The target is a putative 4-oxalocrotonate tautomerase from Mycobacteriaceae, possibly just one domain of the protein. The site considered here is a mostly helical surface, and the binder is an 89-residue minibinder.

Target sequence: MVLTSDDMPLVRIDVLNGYSPAERTSIGDCVQRAMTETLAVPERDRFQLITQHEPGSFDFNRSYLDIERSDRFVLVQVTLSAGRSADAKQAFYARLAELLGDAIGLRAEDLAVVLTENERHDWSFGRGEASYVVIPREQWR

Starting binder sequence: GPKLPRNAAPQEVLARLERDGGLDREFAEPHLDRFVWAIVQFRMASRDPDFDVDAFVADMQRRQADDPDTPPLTDDEIREFVRMLQRLQ

A model of the two together, with the target as the first chain:
């Protein structure tokens, strides 16, 4: 596997109201751990948003592709730099389902994941600059 | 040696297979991401009391098509890898 530490993944997690603060922390921790294990993300590269929704604000198909979803449905979106293989992405989906099952009893049917890849110049972490373009690579840790 | 935890990181499982399970490092190197995926899938599938190893192997074969950068594993290679995983359990 040839990966560089060129990127900081951005994670968005969307759930319905009902998860406790401890459960939401655990969901975020599972996402981070799965990324470290399968997508070569350094453990300290963490930017996550977790949003809880009332039912009228989070409308998802309860049976799309014959996969039955409950009110415990968890949607995970990750934006990251291109370069991971299809096998690595598939490993991420499966490992995250495994970790969430172990940590909070989440059924695999209640987890959906979307990965969006972009380029190094698509990131600005502040100062109005393309951070990966203007900051020397050795400082990205 | 001691059993790996059932939720062990896939890299720990691979390291154990290379050290003690008969997995050849040179053979494994071009397929590492696929083996990581297979380890996780096998652990999840094998927890089902109706687990059917032949069905699992057939499913792995179907899913590995269409990767132009990595030659597919043969049916015999997939079966051997699954046997290694079964022996670790």
């Amino acid at each position: 596997m040839v990966l560089t530490s060129d990127d900081m993944p951005l994670v968005r997690i969307d759930v319905l109201n009902g998860y406790s603060p401890a459960e939401r922390t655990s969901i975020g921790d599972c996402v981070q751990r799965a990324m470290t294990e399968t997508l070569a993300v350094p453990e300290r590269d963490r930017f996550q948003l977790i949003t809880q929704h009332e039912p009228g604000s989070f409308d998802f198909n309860r049976s799309y592709l014959d996969i039955e979803r409950s009110d415990r449905f968890v949607l995970v979106q990750v934006t990251l730099s291109a370069g991971r293989s299809a096998d690595a992405k598939q490993a991420f989906y499966a490992r995250l389902a495994e970790l969430l099952g172990d940590a909070i009893g989440l059924r695999a049917e209640d987890l959906a994941v979307v990965l969006t890849e972009n380029e190094r110049h698509d990131w600005s972490f502040g100062r109005g600059e393309a951070s990966y373009v203007v900051i020397p690579r050795e400082q990205w840790r | 040696g001691p059993k790996l935890p059932r939720n062990a990181a896939p890299q720990e499982v691979l390291a154990r297979l290379e050290r003690d399970g008969g997995l050849d490092r040179e053979f494994a190197e071009p397929h590492l991401d696929r083996f990581v995926w297979a380890i996780v899938q096998f652990r999840m599938a094998s927890r089902d009391p109706d687990f059917d190893v032949d069905a699992f192997v057939a499913d792995m074969q179907r899913r590995q098509a269409d990767d132009p950068d990595t030659p597919p594993l043969t049916d015999d290679e997939i079966r051997e890898f699954v046997r290694m995983l079964q022996r670790l359990q």

The target's site comprises Arg33, Glu37, Thr38, loop residue Ser85 and much of the helical stretch from Ala86 to Asp102. All structures and binding effects here are model predictions, and experiments might show otherwise. Each variant is compared with the baseline, the best design so far, and its replacements are kept only if it is favored. The starting binder has no reliably predicted position on the target.

Problem: What do Pro10Tyr in binder helix 1 and Asp67Lys in a loop do together?

Solution: Predicted binding is weaker. Neither design docks convincingly, so contacts cannot explain the difference.

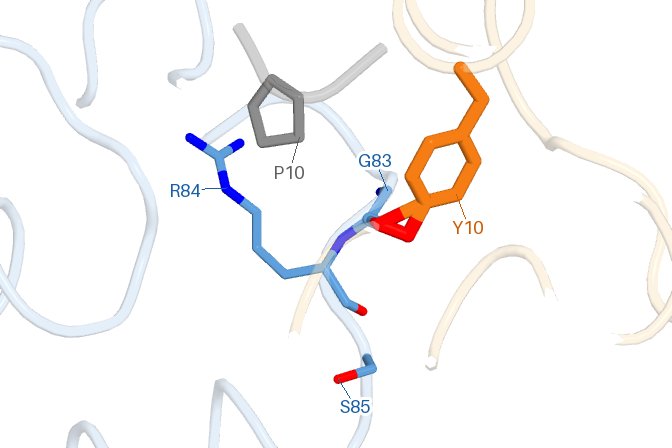
Pro10Tyr near target Gly83, Arg84 and Ser85, with the old binder laid onto the new pose; in close-ups, old side chains are gray, new ones orange and target residues blue. The close-ups each come from a single predicted structure, whose polar contacts are dashed; a bond that most other predictions lack is treated as absent in the text.

Problem: How does Arg43Gln, in binder helix 3, fare?

Solution: The calculation disfavors it. A positive charge gives way to a neutral amide, but with placement still uncertain, no particular interaction can be blamed.

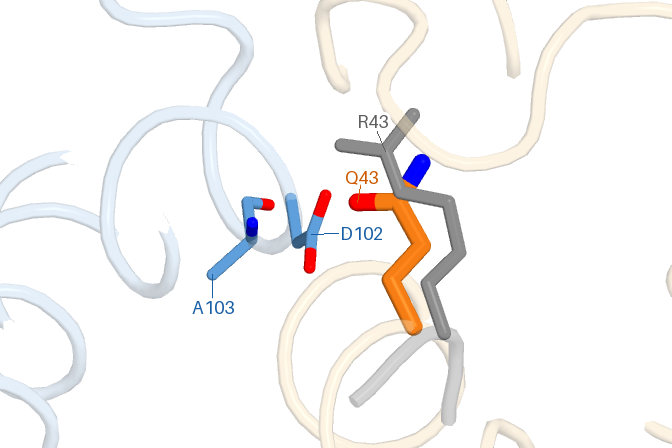
Arg43Gln near target Asp102 and Ala103, with the old binder laid onto the new pose.

Problem: What follows from the loop replacement Asp67Asn?

Solution: Predicted binding is stronger, and this variant becomes the baseline. The binder now takes a defined position, with Asn67 against target Ala86. Asparagine keeps aspartate's shape without its charge, which plausibly suits a spot beside the target's acidic Asp87.

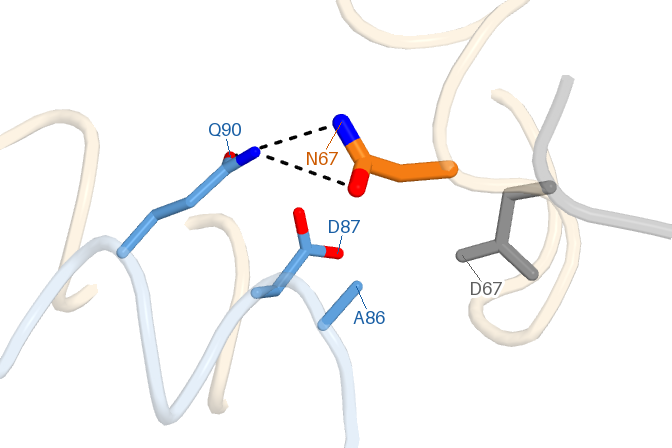
Asp67Asn with target Ala86, Asp87 and Gln90.

Problem: What is the effect of Arg43Tyr in helix 3?

Solution: Predicted binding weakens. Binder Arg43 forms a salt bridge with target Glu98, despite lying near the like-charged target Arg95, whereas tyrosine only grazes Glu98. Binder Val36 and Trp37 gain contacts with target Thr38 and Asp87 respectively, and binder Asp33 leaves target Ala88. The salt bridge seems worth more than relief from the repulsion.

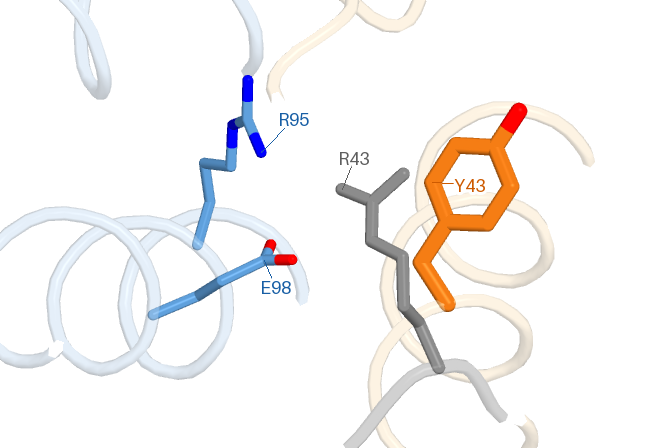
Arg43Tyr with target Arg95 and Glu98.

Problem: How does the charge reversal Asp33Arg, in helix 3, compare?

Solution: It is disfavored by the calculation. Both side chains lie against target Asp87 and Ala88, but only aspartate hydrogen-bonds to target Ser85. Arginine forms no salt bridge with Asp87, and a new contact between binder Val36 and target Ala91 apparently cannot repay the lost bond.

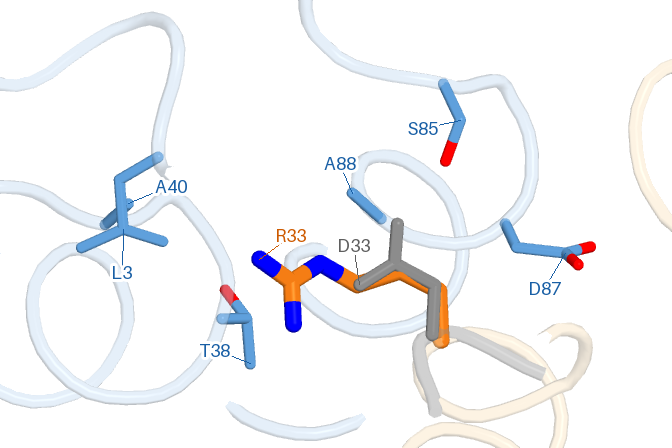
Asp33Arg with target Ser85, Asp87 and Ala88 among its neighbors.

Problem: What happens with Arg25Ile in helix 2 plus Asp33Gln?

Solution: Predicted binding is much weaker, and the binder loses its defined position. Binder Arg25 has no steady target contact, so suspicion falls on disturbing the bond from binder Asp33 to target Ser85. An effect of Ile25 on the binder's fold cannot be excluded.

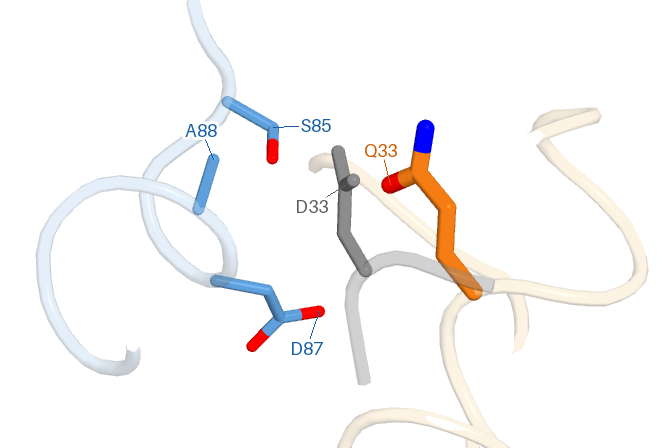
Asp33Gln near target Ser85, Asp87 and Ala88, with the variant laid onto the earlier pose.

Problem: How do Gln11Lys in helix 1 and the loop replacement Asn67Thr fare?

Solution: The calculation strongly disfavors the pair, and docking becomes uncertain. In the baseline, binder Gln11 rests on target Glu37 and hydrogen-bonds to its backbone, while binder Asn67 meets target Ala86. Two amides at separate parts of the interface change at once, and either could matter.

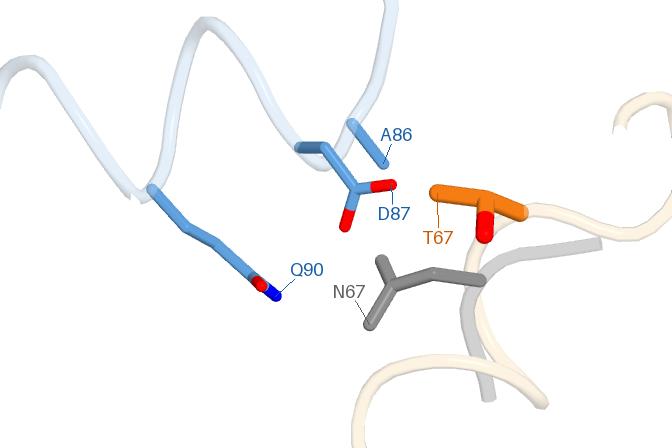
Asn67Thr near target Ala86, Asp87 and Gln90, with the variant laid onto the earlier pose.

Problem: What does Ala8Leu do in the binder's N-terminal loop?

Solution: Predicted binding is weaker. Alanine just brushes target Arg95, and leucine only brushes target Arg33 and Arg95. The larger hydrophobic group finds no snug fit, though these faint contacts do not explain the decline.

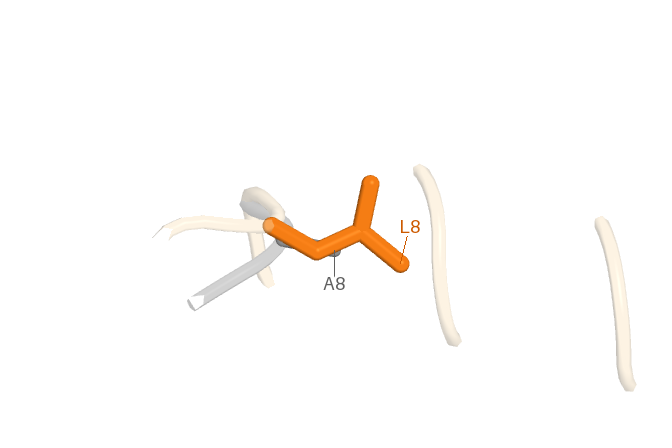
Ala8Leu, with no target residue close enough to be drawn.

Problem: What comes of Val40Thr in helix 3?

Solution: The calculation favors it, and Thr40 joins the baseline. Valine contacts target Ala94, Arg95 and Glu98, while the similarly sized but polar threonine sits against target Ala91. Binder Trp37 leaves Ala91, meets target Asp87 and hydrogen-bonds to target Gln90. Binder Arg34 gains a backbone hydrogen bond to Asp87, and binder Asp33 leaves target Ala88. The benefit may come from this reseating of the helix.

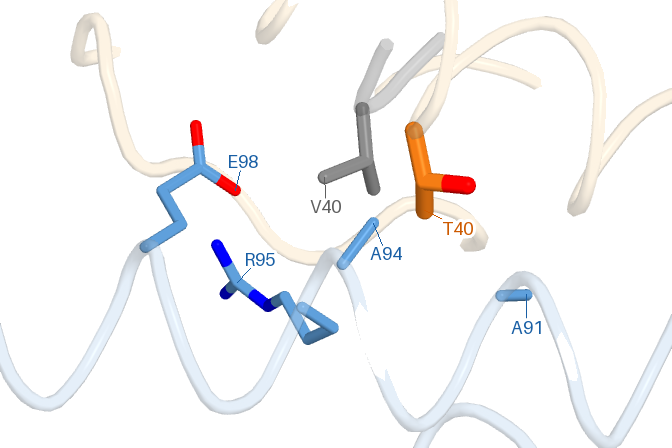
Val40Thr with target Ala91, Ala94, Arg95 and Glu98.

Problem: With Thr40 in place, how does Arg43Tyr fare?

Solution: Predicted binding is far weaker. Tyrosine now lies against target Glu98, as does binder Met44, but the salt bridge is again gone. Binder Asn7 trades its hydrogen bond to target Asp102 for a backbone one to target Arg33. Binder Pro10 leaves target Arg95, and binder Arg34 loses its backbone bond to target Asp87. Surface contact with Glu98 appears a poor substitute for charge pairing.

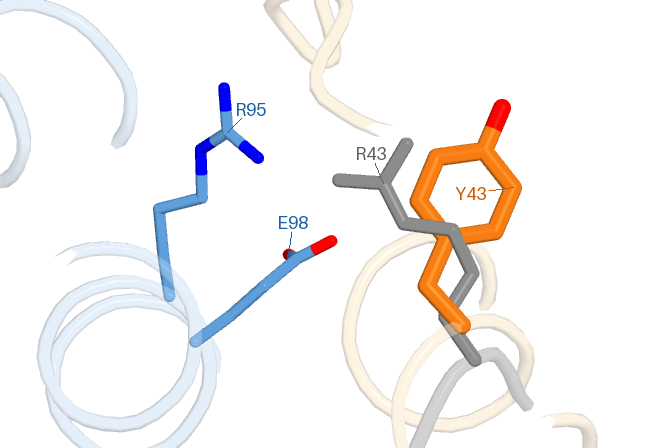
Arg43Tyr in the Thr40 background, with target Arg95 and Glu98.

Problem: What do Pro10Ile and Glu18Val, both in helix 1, do?

Solution: They are heavily disfavored by the calculation, leaving no dependable placement. Binder Pro10 nestles against target Glu37 and Arg95, whereas binder Glu18 has no lasting target contact. Proline's compact ring may matter here, although valine, a poor helix former, could also unsettle the binder.

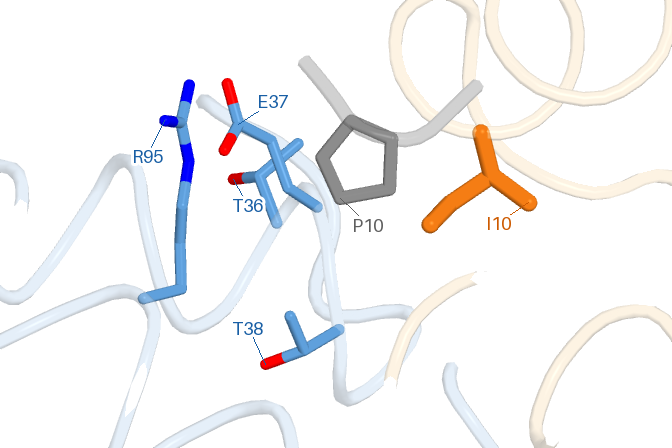
Pro10Ile near target Glu37 and Arg95, with the variant laid onto the earlier pose.

Problem: What is the result of Arg47Trp in helix 3 with Asn67Phe in the loop?

Solution: Predicted binding falls sharply, and the docked arrangement is lost. In the baseline, binder Arg47 forms a salt bridge with target Glu98, and binder Asn67 touches target Ala86 and hydrogen-bonds to target Asp87. Bulky aromatics probably suit these polar partners poorly, but the two effects cannot be separated.

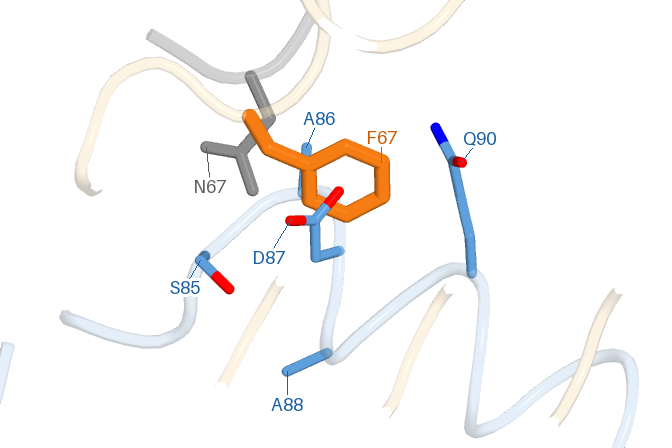
Asn67Phe near target Ala86, Asp87 and Gln90, with the variant laid onto the earlier pose.

Problem: How do Gln41His and Met44Leu, a turn apart in helix 3, compare?

Solution: Predicted binding is stronger, and both are carried forward. Binder Gln41 hydrogen-bonds to the backbone of target Gln90; histidine instead lays its ring against Gln90 and target Ala94. Leu44 keeps methionine's contact with Ala94 and adds target Glu98, which binder Arg43 also presses against more closely. Binder Asn7 swaps its bond to target Asp102 for a backbone bond to target Arg33, and binder Pro10 leaves target Arg95. Better coverage around Ala94 is a plausible cause, though neither replacement can be credited alone.

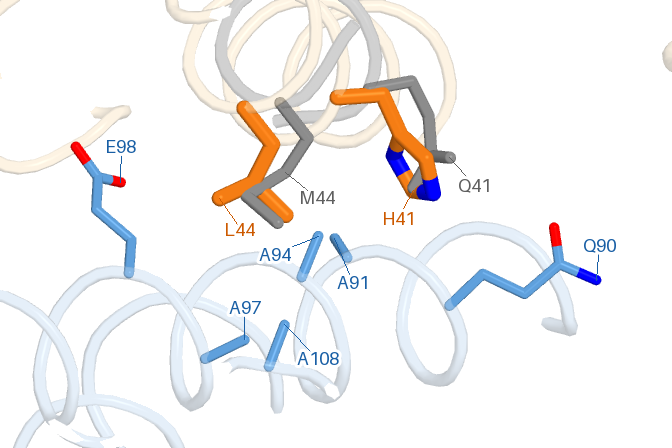
Gln41His and Met44Leu with target Gln90, Ala94, Ala97 and Glu98.

Problem: What happens with Asn7Leu and Ala9Ser in the N-terminal loop?

Solution: The pair is favored by the calculation and enters the baseline. Leu7 retains the backbone hydrogen bonds to target Arg33 and Arg95, and adds contact with target Glu98 and Asp102. Ser9 touches target Glu37, as alanine does. Binder Arg6 gains a salt bridge with Asp102, while binder Arg47 loses its bridges to Glu98 and Asp102, and binder Asn67 fits less closely against target Asp87. A better seated loop seems to outweigh these losses, with each replacement's share unknown.

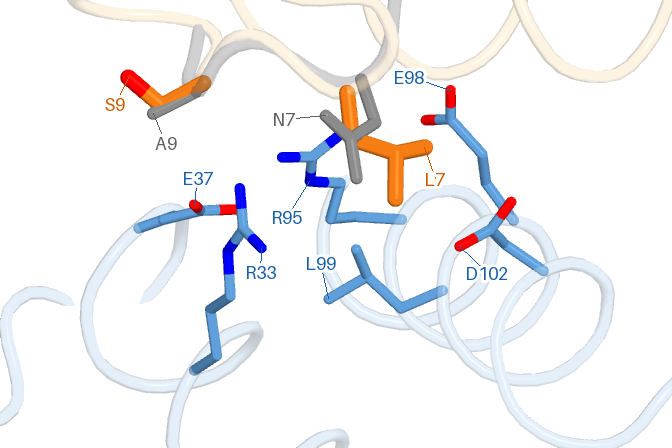
Asn7Leu and Ala9Ser with target Arg33, Glu37, Arg95, Glu98 and Asp102.

Problem: What do Asp33Gly and Thr40Trp do to helix 3?

Solution: Predicted binding is much weaker, with no settled position for the binder. Glycine lacks the side chain that bonds to target Ser85 and tends to loosen helices. Tryptophan may be too large for the space that Thr40 fills against target Ala91 and Arg95. Either could be responsible.

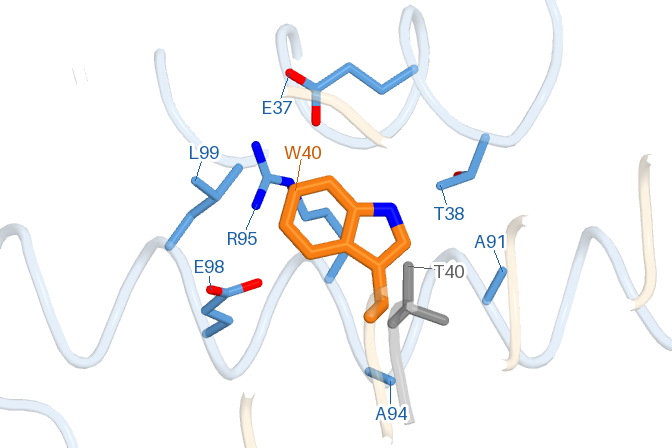
Thr40Trp near target Ala91, Ala94 and Arg95, with the variant laid onto the earlier pose.

Problem: How does the loop replacement Arg6Tyr fare with His41Val in helix 3?

Solution: The calculation strongly disfavors this variant. Tyr6 touches and hydrogen-bonds to target Asp102 but cannot reproduce arginine's salt bridge. Val41 loses histidine's contact with target Gln90 and scarcely reaches target Ala94. Lost charge pairing and lost coverage may both contribute.

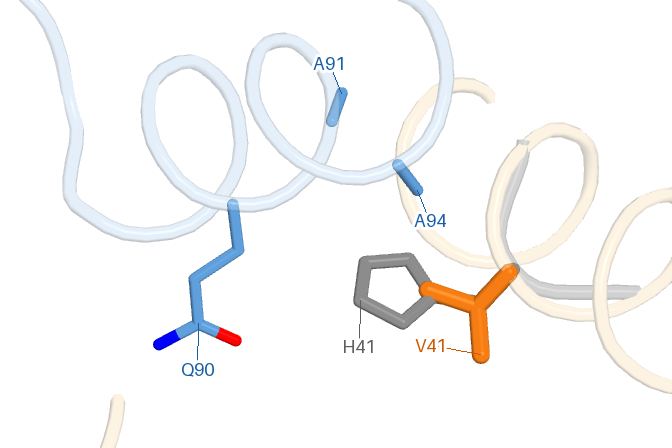
His41Val with target Gln90, Ala91 and Ala94.

Problem: What follows from His41Ile with the loop replacement Thr70Arg?

Solution: Predicted binding drops greatly. Ile41 keeps contact with target Ala94 but not Gln90. Binder Thr70 fits against target Asp87 and hydrogen-bonds to it, whereas arginine makes a salt bridge there. Binder Asp69 leaves target Ser85, and binder Trp37 gains target Ala91. A new salt bridge does not guarantee improvement, perhaps because close fit is lost at both positions.

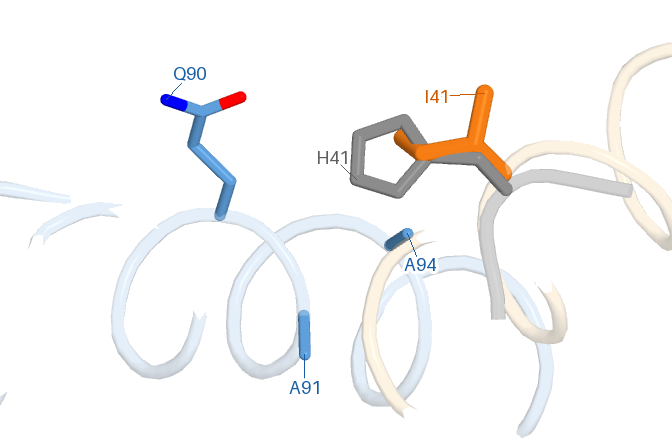
His41Ile with target Gln90, Ala91 and Ala94.

Problem: What is the effect of Arg34Trp and Leu44Trp in helix 3?

Solution: They are strongly disfavored by the calculation. Trp34 still touches target Asp87, but without arginine's salt bridge or backbone hydrogen bond. Trp44 keeps leucine's contacts with target Ala94, Ala97 and Glu98 and adds Ala108. Binder Arg63 gains bonds to target Asp87 and Gln90, yet binder His41 leaves Ala94, and binder Asn67 loses target Ala86 and Gln90. The large rings may displace well-placed neighbors.

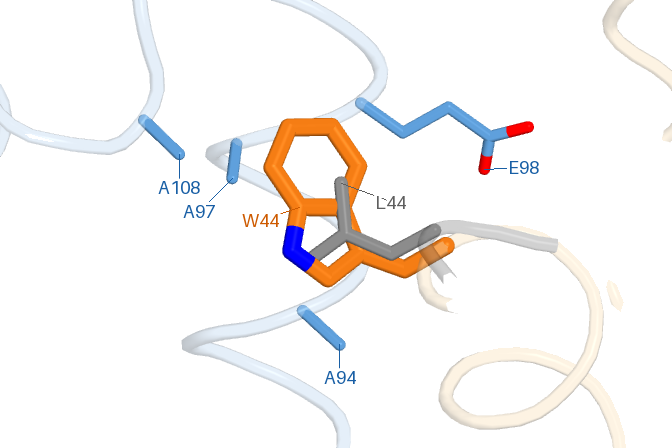
Leu44Trp with target Ala94, Ala97, Glu98 and Ala108.

Problem: How do Trp37Leu and His41Arg, in helix 3, compare?

Solution: Predicted binding is weaker. Leu37 keeps contact with target Asp87 and Gln90 and adds Ala91, but cannot make tryptophan's hydrogen bond to Gln90. Arg41 loses Gln90 and only skims target Ala94. Both replacements loosen the hold on Gln90, a likely reason for the result.

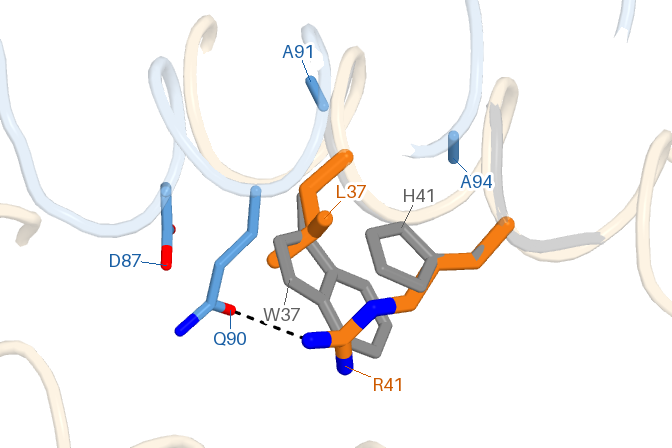
Trp37Leu and His41Arg with target Asp87, Gln90, Ala91 and Ala94.

The best design overall carries Asn7Leu, Ala9Ser, Val40Thr, Gln41His, Met44Leu and Asp67Asn. Its predicted binding is far stronger than the starting binder's, and its interface is modelled with confidence.

Final binder sequence: GPKLPRLASPQEVLARLERDGGLDREFAEPHLDRFVWAITHFRLASRDPDFDVDAFVADMQRRQADNPDTPPLTDDEIREFVRMLQRLQ

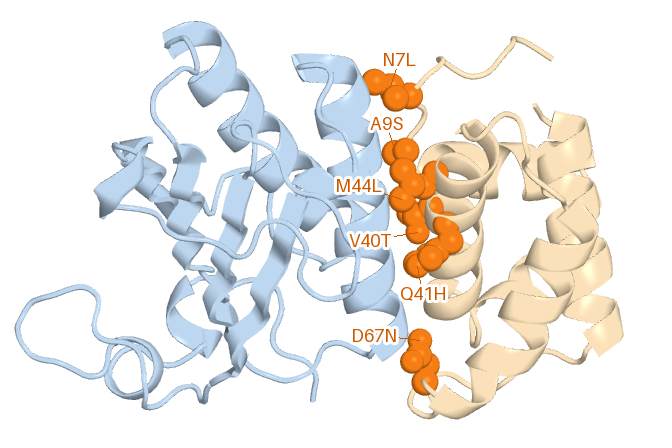
The whole final complex, with the target pale blue, the binder pale orange and side chains that differ from the start as orange spheres.

The predictions favor a binder that holds this target in three places. Helix 3 supplies the center, with a short acid at 33 for target Ser85, arginine at 34 for target Asp87, and a hydrogen-bonding ring at 37 for target Gln90. It continues with a small threonine at 40, histidine and leucine at 41 and 44 over target Ala94, and arginine at 43 for target Glu98.

At one edge, the calculation favors compact polar side chains, binder Asn67 and Thr70, hydrogen-bonding to target Asp87. At the other, binder Arg6 pairs with target Asp102, Leu7 and Ala8 make backbone bonds to target Arg95, and Ser9, Pro10 and Gln11 gather around target Glu37.

The predictions argue against trading salt-bridging arginines for aromatics, adding bulk at binder positions 8, 40 or 67, and giving up contact with target Ser85 or Gln90. The evidence is firmest at binder positions 8, 33, 40, 43 and 67, where some replacements are tested singly; the other preferences are inferred from paired replacements and modelled contacts.